The surface this binder covers is a stretch of two helices and the loop between them, where nonpolar side chains lie among polar and charged ones. It belongs to a lysozyme inhibitor LprI N-terminal domain-containing protein from Nitratireductor, and the sequence shown may be just one domain. The binder is a 115-residue nanobody, numbered sequentially along its chain. All structures and binding effects here come from computation, not measurement.

Target: MRHLVLAALLATASPVGAEDVPEHQLSDWQQKKCATFTQAYEAALKQLGTDDLRPEFLASQQAFMDSQCMDRKTLCPASGKELEIANIVSLEMIHLGASGTFLPYDCR

Starting nanobody: QVQLQESGGGLVQAGGSLRLSCAVSGITFSELVLYWYRQAPGKQRELVAIILSTGSTAYADSAKGRFTISRDNTKNTVYLQMDNLKPEDTAVYYCNASRLGREYWGQGTQVTVSS

At the outset, the nanobody's CDR2 loop sets Ile50 against target Pro55, Leu58 and Ala59, and Ala58 against Pro55 and Leu58. Its Ser56 lies beside target Thr50, to which the backbone of Thr57 makes a hydrogen bond. In CDR1, Val33 meets target Gln62 and Tyr35 meets target Ala59, while framework Leu47 rests on Pro55. Each step mutates the running best and is compared with it.

The first step, p.Leu52Asp, is predicted to destabilize the complex severely. This CDR2 leucine only grazes target Leu45, yet with aspartate the model finds no reliable binding arrangement. A charged, water-loving group may be costly beside that nonpolar patch.

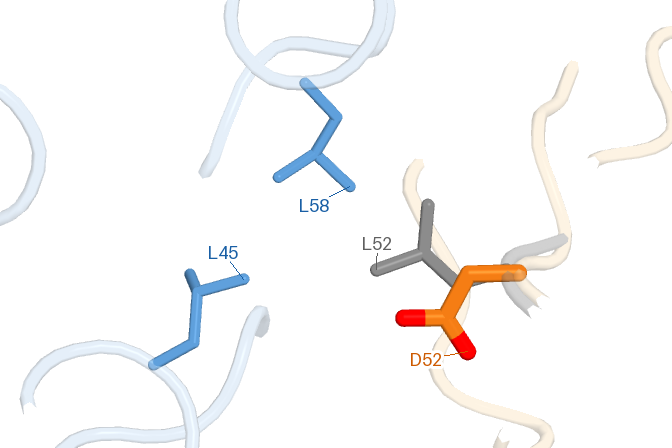
Binder p.Leu52Asp, overlaid on the earlier pose near target Leu45 and Leu58, with the old side chain gray, the new one orange and target residues blue. The close-ups each come from a single predicted structure, whose polar contacts are dashed; some don't hold up in repeat predictions, and the text doesn't count them.

With p.Tyr59Trp, predicted binding is greatly reduced. Tyr59 of CDR2 brushes target Leu53 and Pro55, and the variant cannot be placed with confidence. Tryptophan's double ring may be too bulky here.

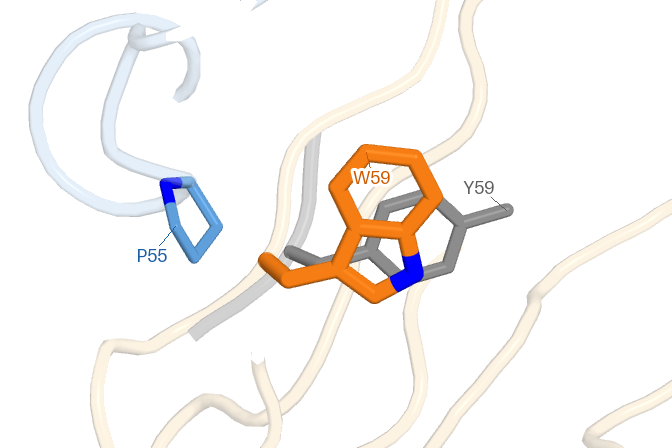
Binder p.Tyr59Trp with target Pro55.

The pair p.Thr57Ala + p.Tyr59Leu is computed to be favorable and becomes the running best. Ala57 keeps the hydrogen bond to target Thr50, since that bond uses the backbone, and Leu59 touches Leu53 and Pro55 as lightly as tyrosine does. The contacts do not explain the gain, and this step cannot divide the credit.

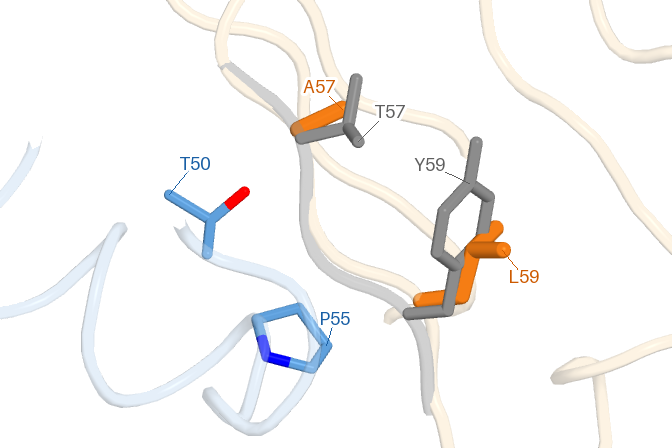
Binder p.Thr57Ala + p.Tyr59Leu with target Thr50 and Pro55, the old binder overlaid on the new pose.

Next, p.Val33Ile + p.Tyr104Asp is predicted to be about neutral, so neither mutation is kept. Isoleucine, one carbon larger than valine, lies against target Gln62 in the same way. Position 104, in CDR3, has no lasting contact with either side chain.

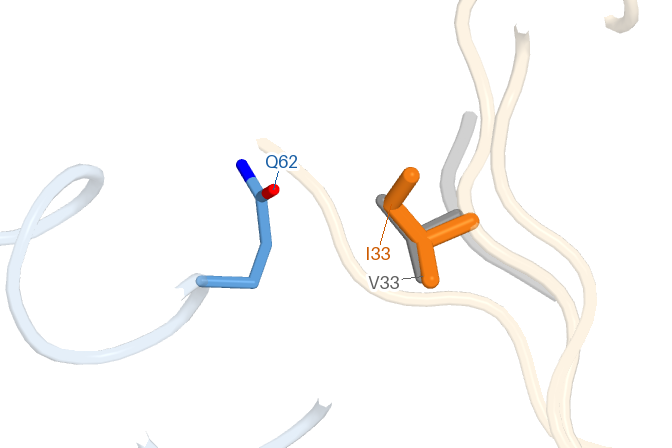
Binder p.Val33Ile with target Gln62.

The p.Ile50Trp variant is far less likely to bind, by the model. Isoleucine sits centrally against target Pro55, Leu58 and Ala59, and tryptophan yields no dependable pose. A large, rigid ring probably does not fit where the surfaces already meet closely.

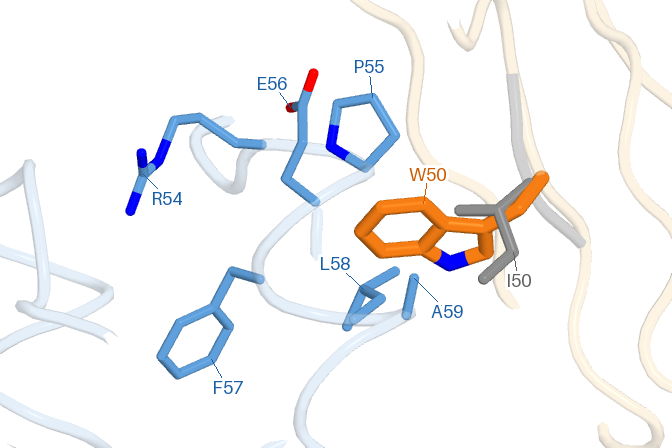
Binder p.Ile50Trp, overlaid on the earlier pose beside target Pro55, Leu58 and Ala59.

Introducing p.Val33Ser is predicted to be strongly deleterious, and the binder's placement becomes uncertain. Serine is smaller and more polar than valine, so it presumably offers too little surface to target Gln62. Even a polar residue like glutamine has a carbon stem that a nonpolar partner can cover.

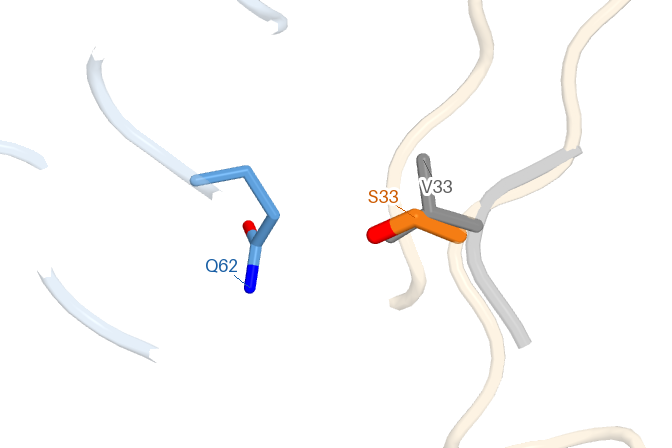
Binder p.Val33Ser with target Gln62.

The mutation p.Ser56Leu is predicted to stabilize the complex, and it is carried forward. In the running best, serine makes only slight contact with target Thr50. Leucine presses against Thr50 and also reaches target Leu45, and the binder shifts its pose. Burying more nonpolar surface is a plausible source of the gain.

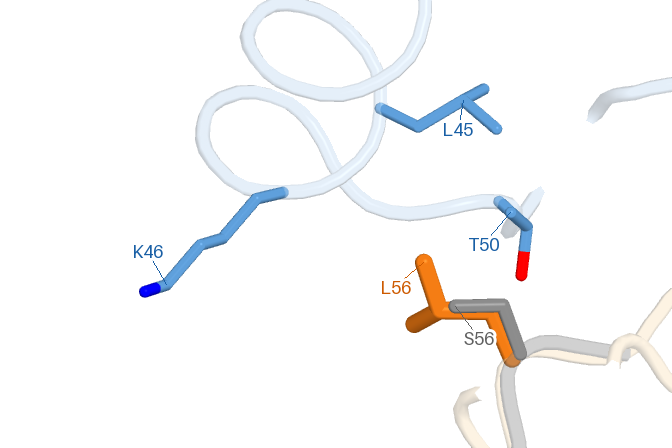
Binder p.Ser56Leu with target Leu45, Lys46 and Thr50.

For p.Ala58Trp, the computed effect is highly unfavorable. The binder's alanine tucks its methyl group against target Pro55 and Leu58, whereas the tryptophan variant has no convincing pose. Where so small a residue already touches the target, there is probably little spare room.

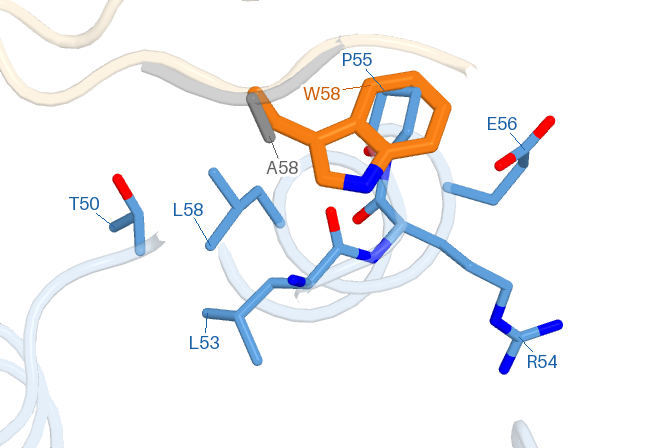
Binder p.Ala58Trp, overlaid on the earlier pose near target Leu53, Pro55 and Leu58.

Together, p.Leu52Ser + p.Ser98Asp sharply reduce predicted binding and leave the pose unresolved. Leu52 has light contacts with target Leu45 and Gln62, and Ser98 of CDR3 skims target Asp66. Losing the nonpolar leucine could be responsible, as could bringing two negative charges together, but the effects cannot be separated.

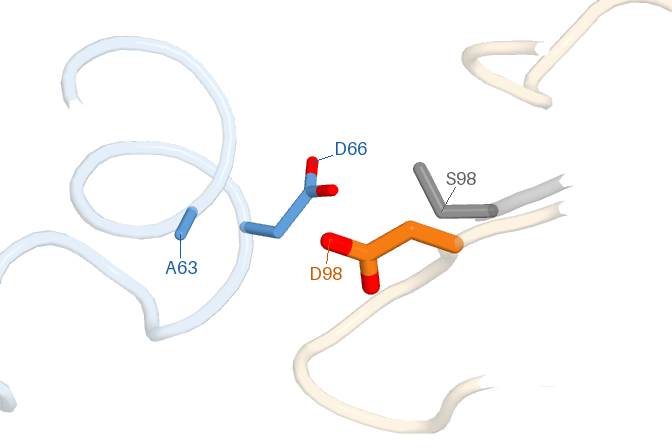
Binder p.Ser98Asp with target Ala63 and Asp66.

Tried again, now with Leu56 present, p.Val33Ser is predicted to be deleterious, though less severely than before. This time a pose is obtained, and serine scarcely reaches target Gln62. That supports the inference that position 33 needs valine's bulk or a little more.

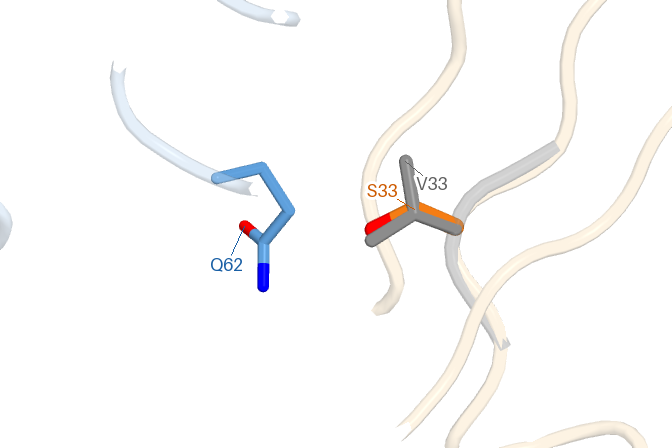
Binder p.Val33Ser with target Gln62, the old binder overlaid on the new pose.

In CDR3, p.Arg99Asn + p.Gly101His leaves predicted binding essentially unchanged and is not kept. Asn99 gains a faint contact with target Asp66 that arginine lacks, while His101 loses the faint one that glycine makes. One marginal contact is traded for another.

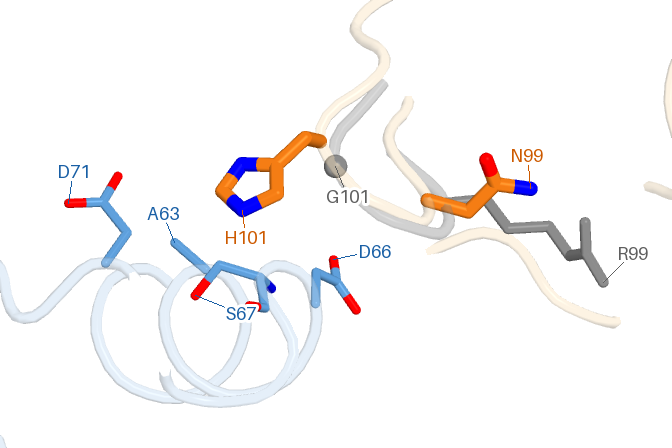
Binder p.Arg99Asn + p.Gly101His with target Ala63, Asp66, Ser67 and Asp71.

The step p.Leu56Val is predicted to destabilize the complex greatly. Valine still lies against target Thr50 but no longer reaches Leu45. Both side chains are nonpolar, so length seems to matter, and serine falls short of Leu45 too.

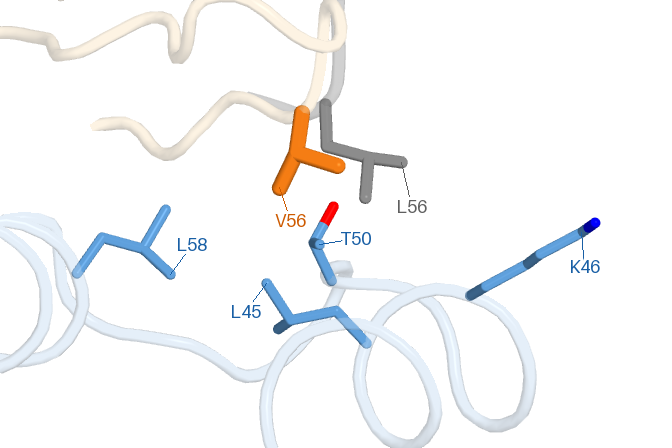
Binder p.Leu56Val with target Leu45, Lys46, Thr50 and Leu58.

With p.Tyr35Phe, the nanobody is less likely to bind, by the model. Both rings rest on target Ala59, and only the hydroxyl group is removed. The contacts do not reveal why it matters.

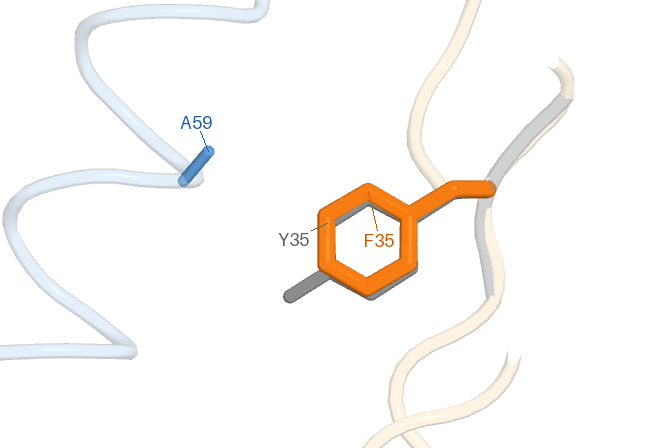
Binder p.Tyr35Phe with target Ala59, the old binder overlaid on the new pose.

Restoring the original residue through p.Ala57Thr is computed to be unfavorable. The backbone hydrogen bond to target Thr50 persists, so the cause is not evident. This step does isolate position 57, however, and suggests that alanine contributed to the earlier gain alongside Leu59.

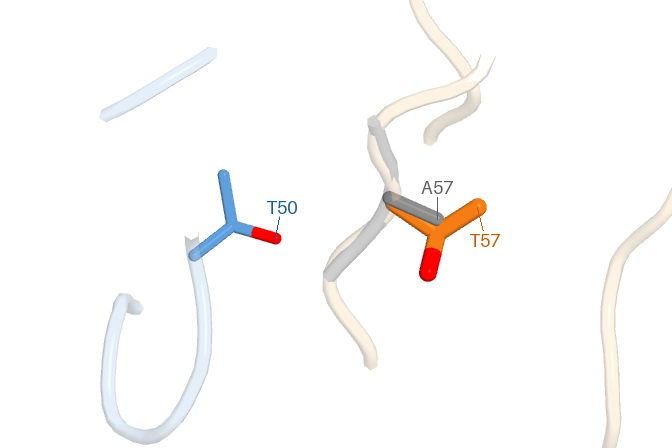
Binder p.Ala57Thr with target Thr50.

On its own, p.Arg99Gly is predicted to be beneficial and gives a new running best. Neither residue holds a stable contact with the target, so any explanation is indirect. Glycine's flexibility may let CDR3 settle differently, and in this design neighboring Ser98 forms a hydrogen bond with target Asp66.

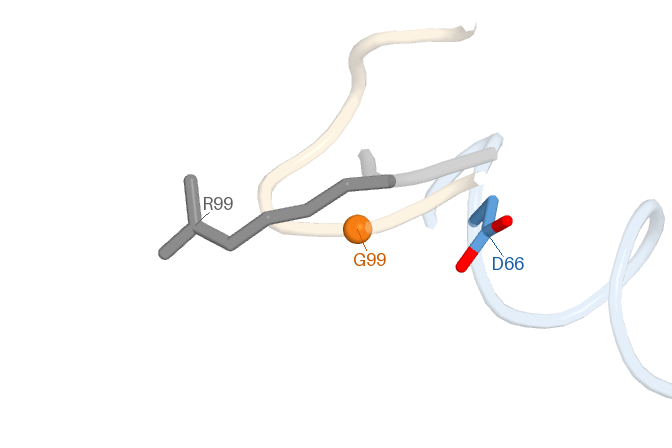
Binder p.Arg99Gly with target Asp66.

Under p.Leu56Arg + p.Ala57Ser, predicted binding is reduced. Arginine is long enough to retain target Leu45 and Thr50 and adds contact with Lys46, while Ser57 keeps the backbone bond to Thr50. More contact is not always better: arginine puts a positive charge beside a lysine. Serine could also be at fault, since it brings a hydroxyl to position 57 as threonine does.

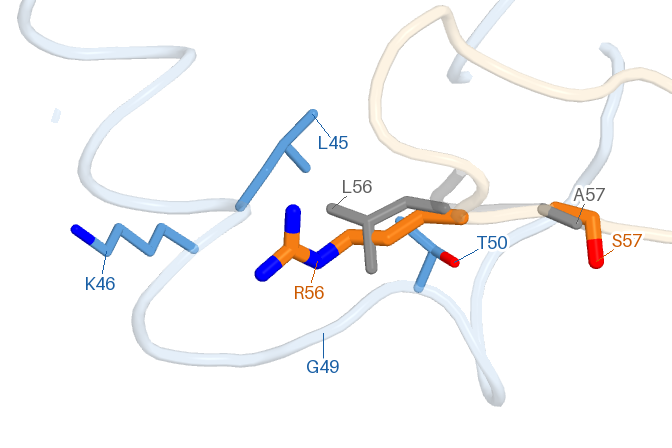
Binder p.Leu56Arg + p.Ala57Ser with target Leu45, Lys46, Gly49 and Thr50.

The mutation p.Ala58Glu is predicted to be severely deleterious. Alanine's fit against target Pro55 and Leu58 gives way to a complex that cannot be modelled confidently. Glutamate and tryptophan differ chemically but are both much larger than alanine, which points to crowding, and burying a charge may add to the cost.

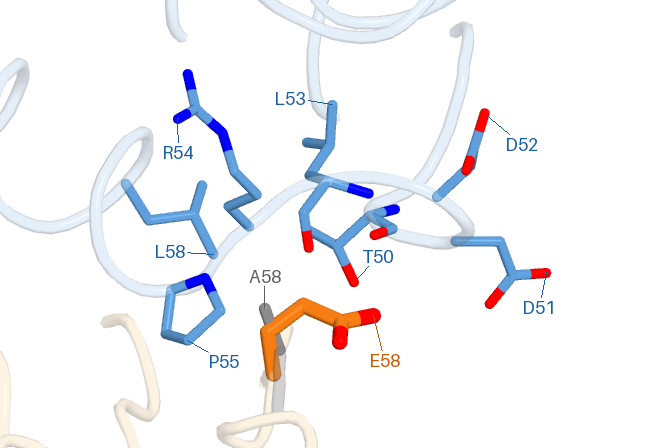
Binder p.Ala58Glu with target Thr50, Leu53, Pro55 and Leu58.

The best design overall carries p.Ser56Leu + p.Thr57Ala + p.Tyr59Leu + p.Arg99Gly. Its predicted binding is greatly improved over the start, although the modelled interface is only moderately confident.

Final nanobody: QVQLQESGGGLVQAGGSLRLSCAVSGITFSELVLYWYRQAPGKQRELVAIILSTGLAALADSAKGRFTISRDNTKNTVYLQMDNLKPEDTAVYYCNASGLGREYWGQGTQVTVSS

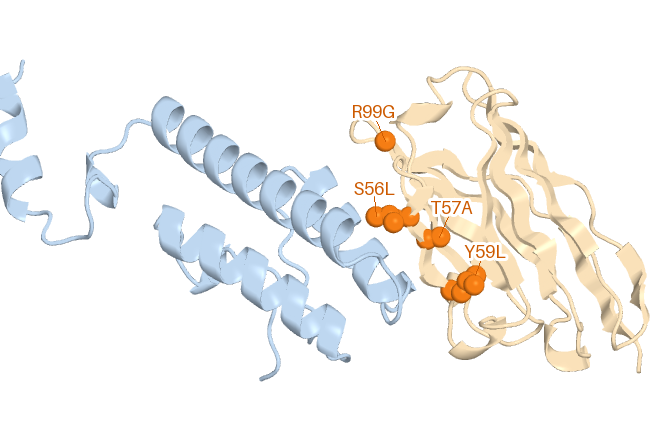
The final complex, with the target pale blue, the binder pale orange and the side chains that differ from the start as orange spheres.

Against this target, the predictions favor a close, largely nonpolar fit led by CDR2. Binder Ile50 and a small Ala58 cover target Pro55 and Leu58, with framework Leu47 alongside. Position 56 does best with leucine, which spans target Leu45 and Thr50, and position 57 with alanine, whose backbone bonds to Thr50. In CDR1, the model prefers a branched nonpolar residue at 33 against target Gln62, and tyrosine over phenylalanine at 35 against target Ala59. Leucine is retained at binder positions 52 and 59, and in CDR3 Gly99 is favored, with Ser98 bonding to target Asp66.

The predictions disfavor tryptophan at binder positions 50, 58 and 59, acidic residues at 52 and 58, and short side chains that lose their reach, such as serine at 33 or valine at 56. Arginine at 56 and aspartate at 98 also warrant caution, since each would sit near a like charge on the target, though neither is tested alone.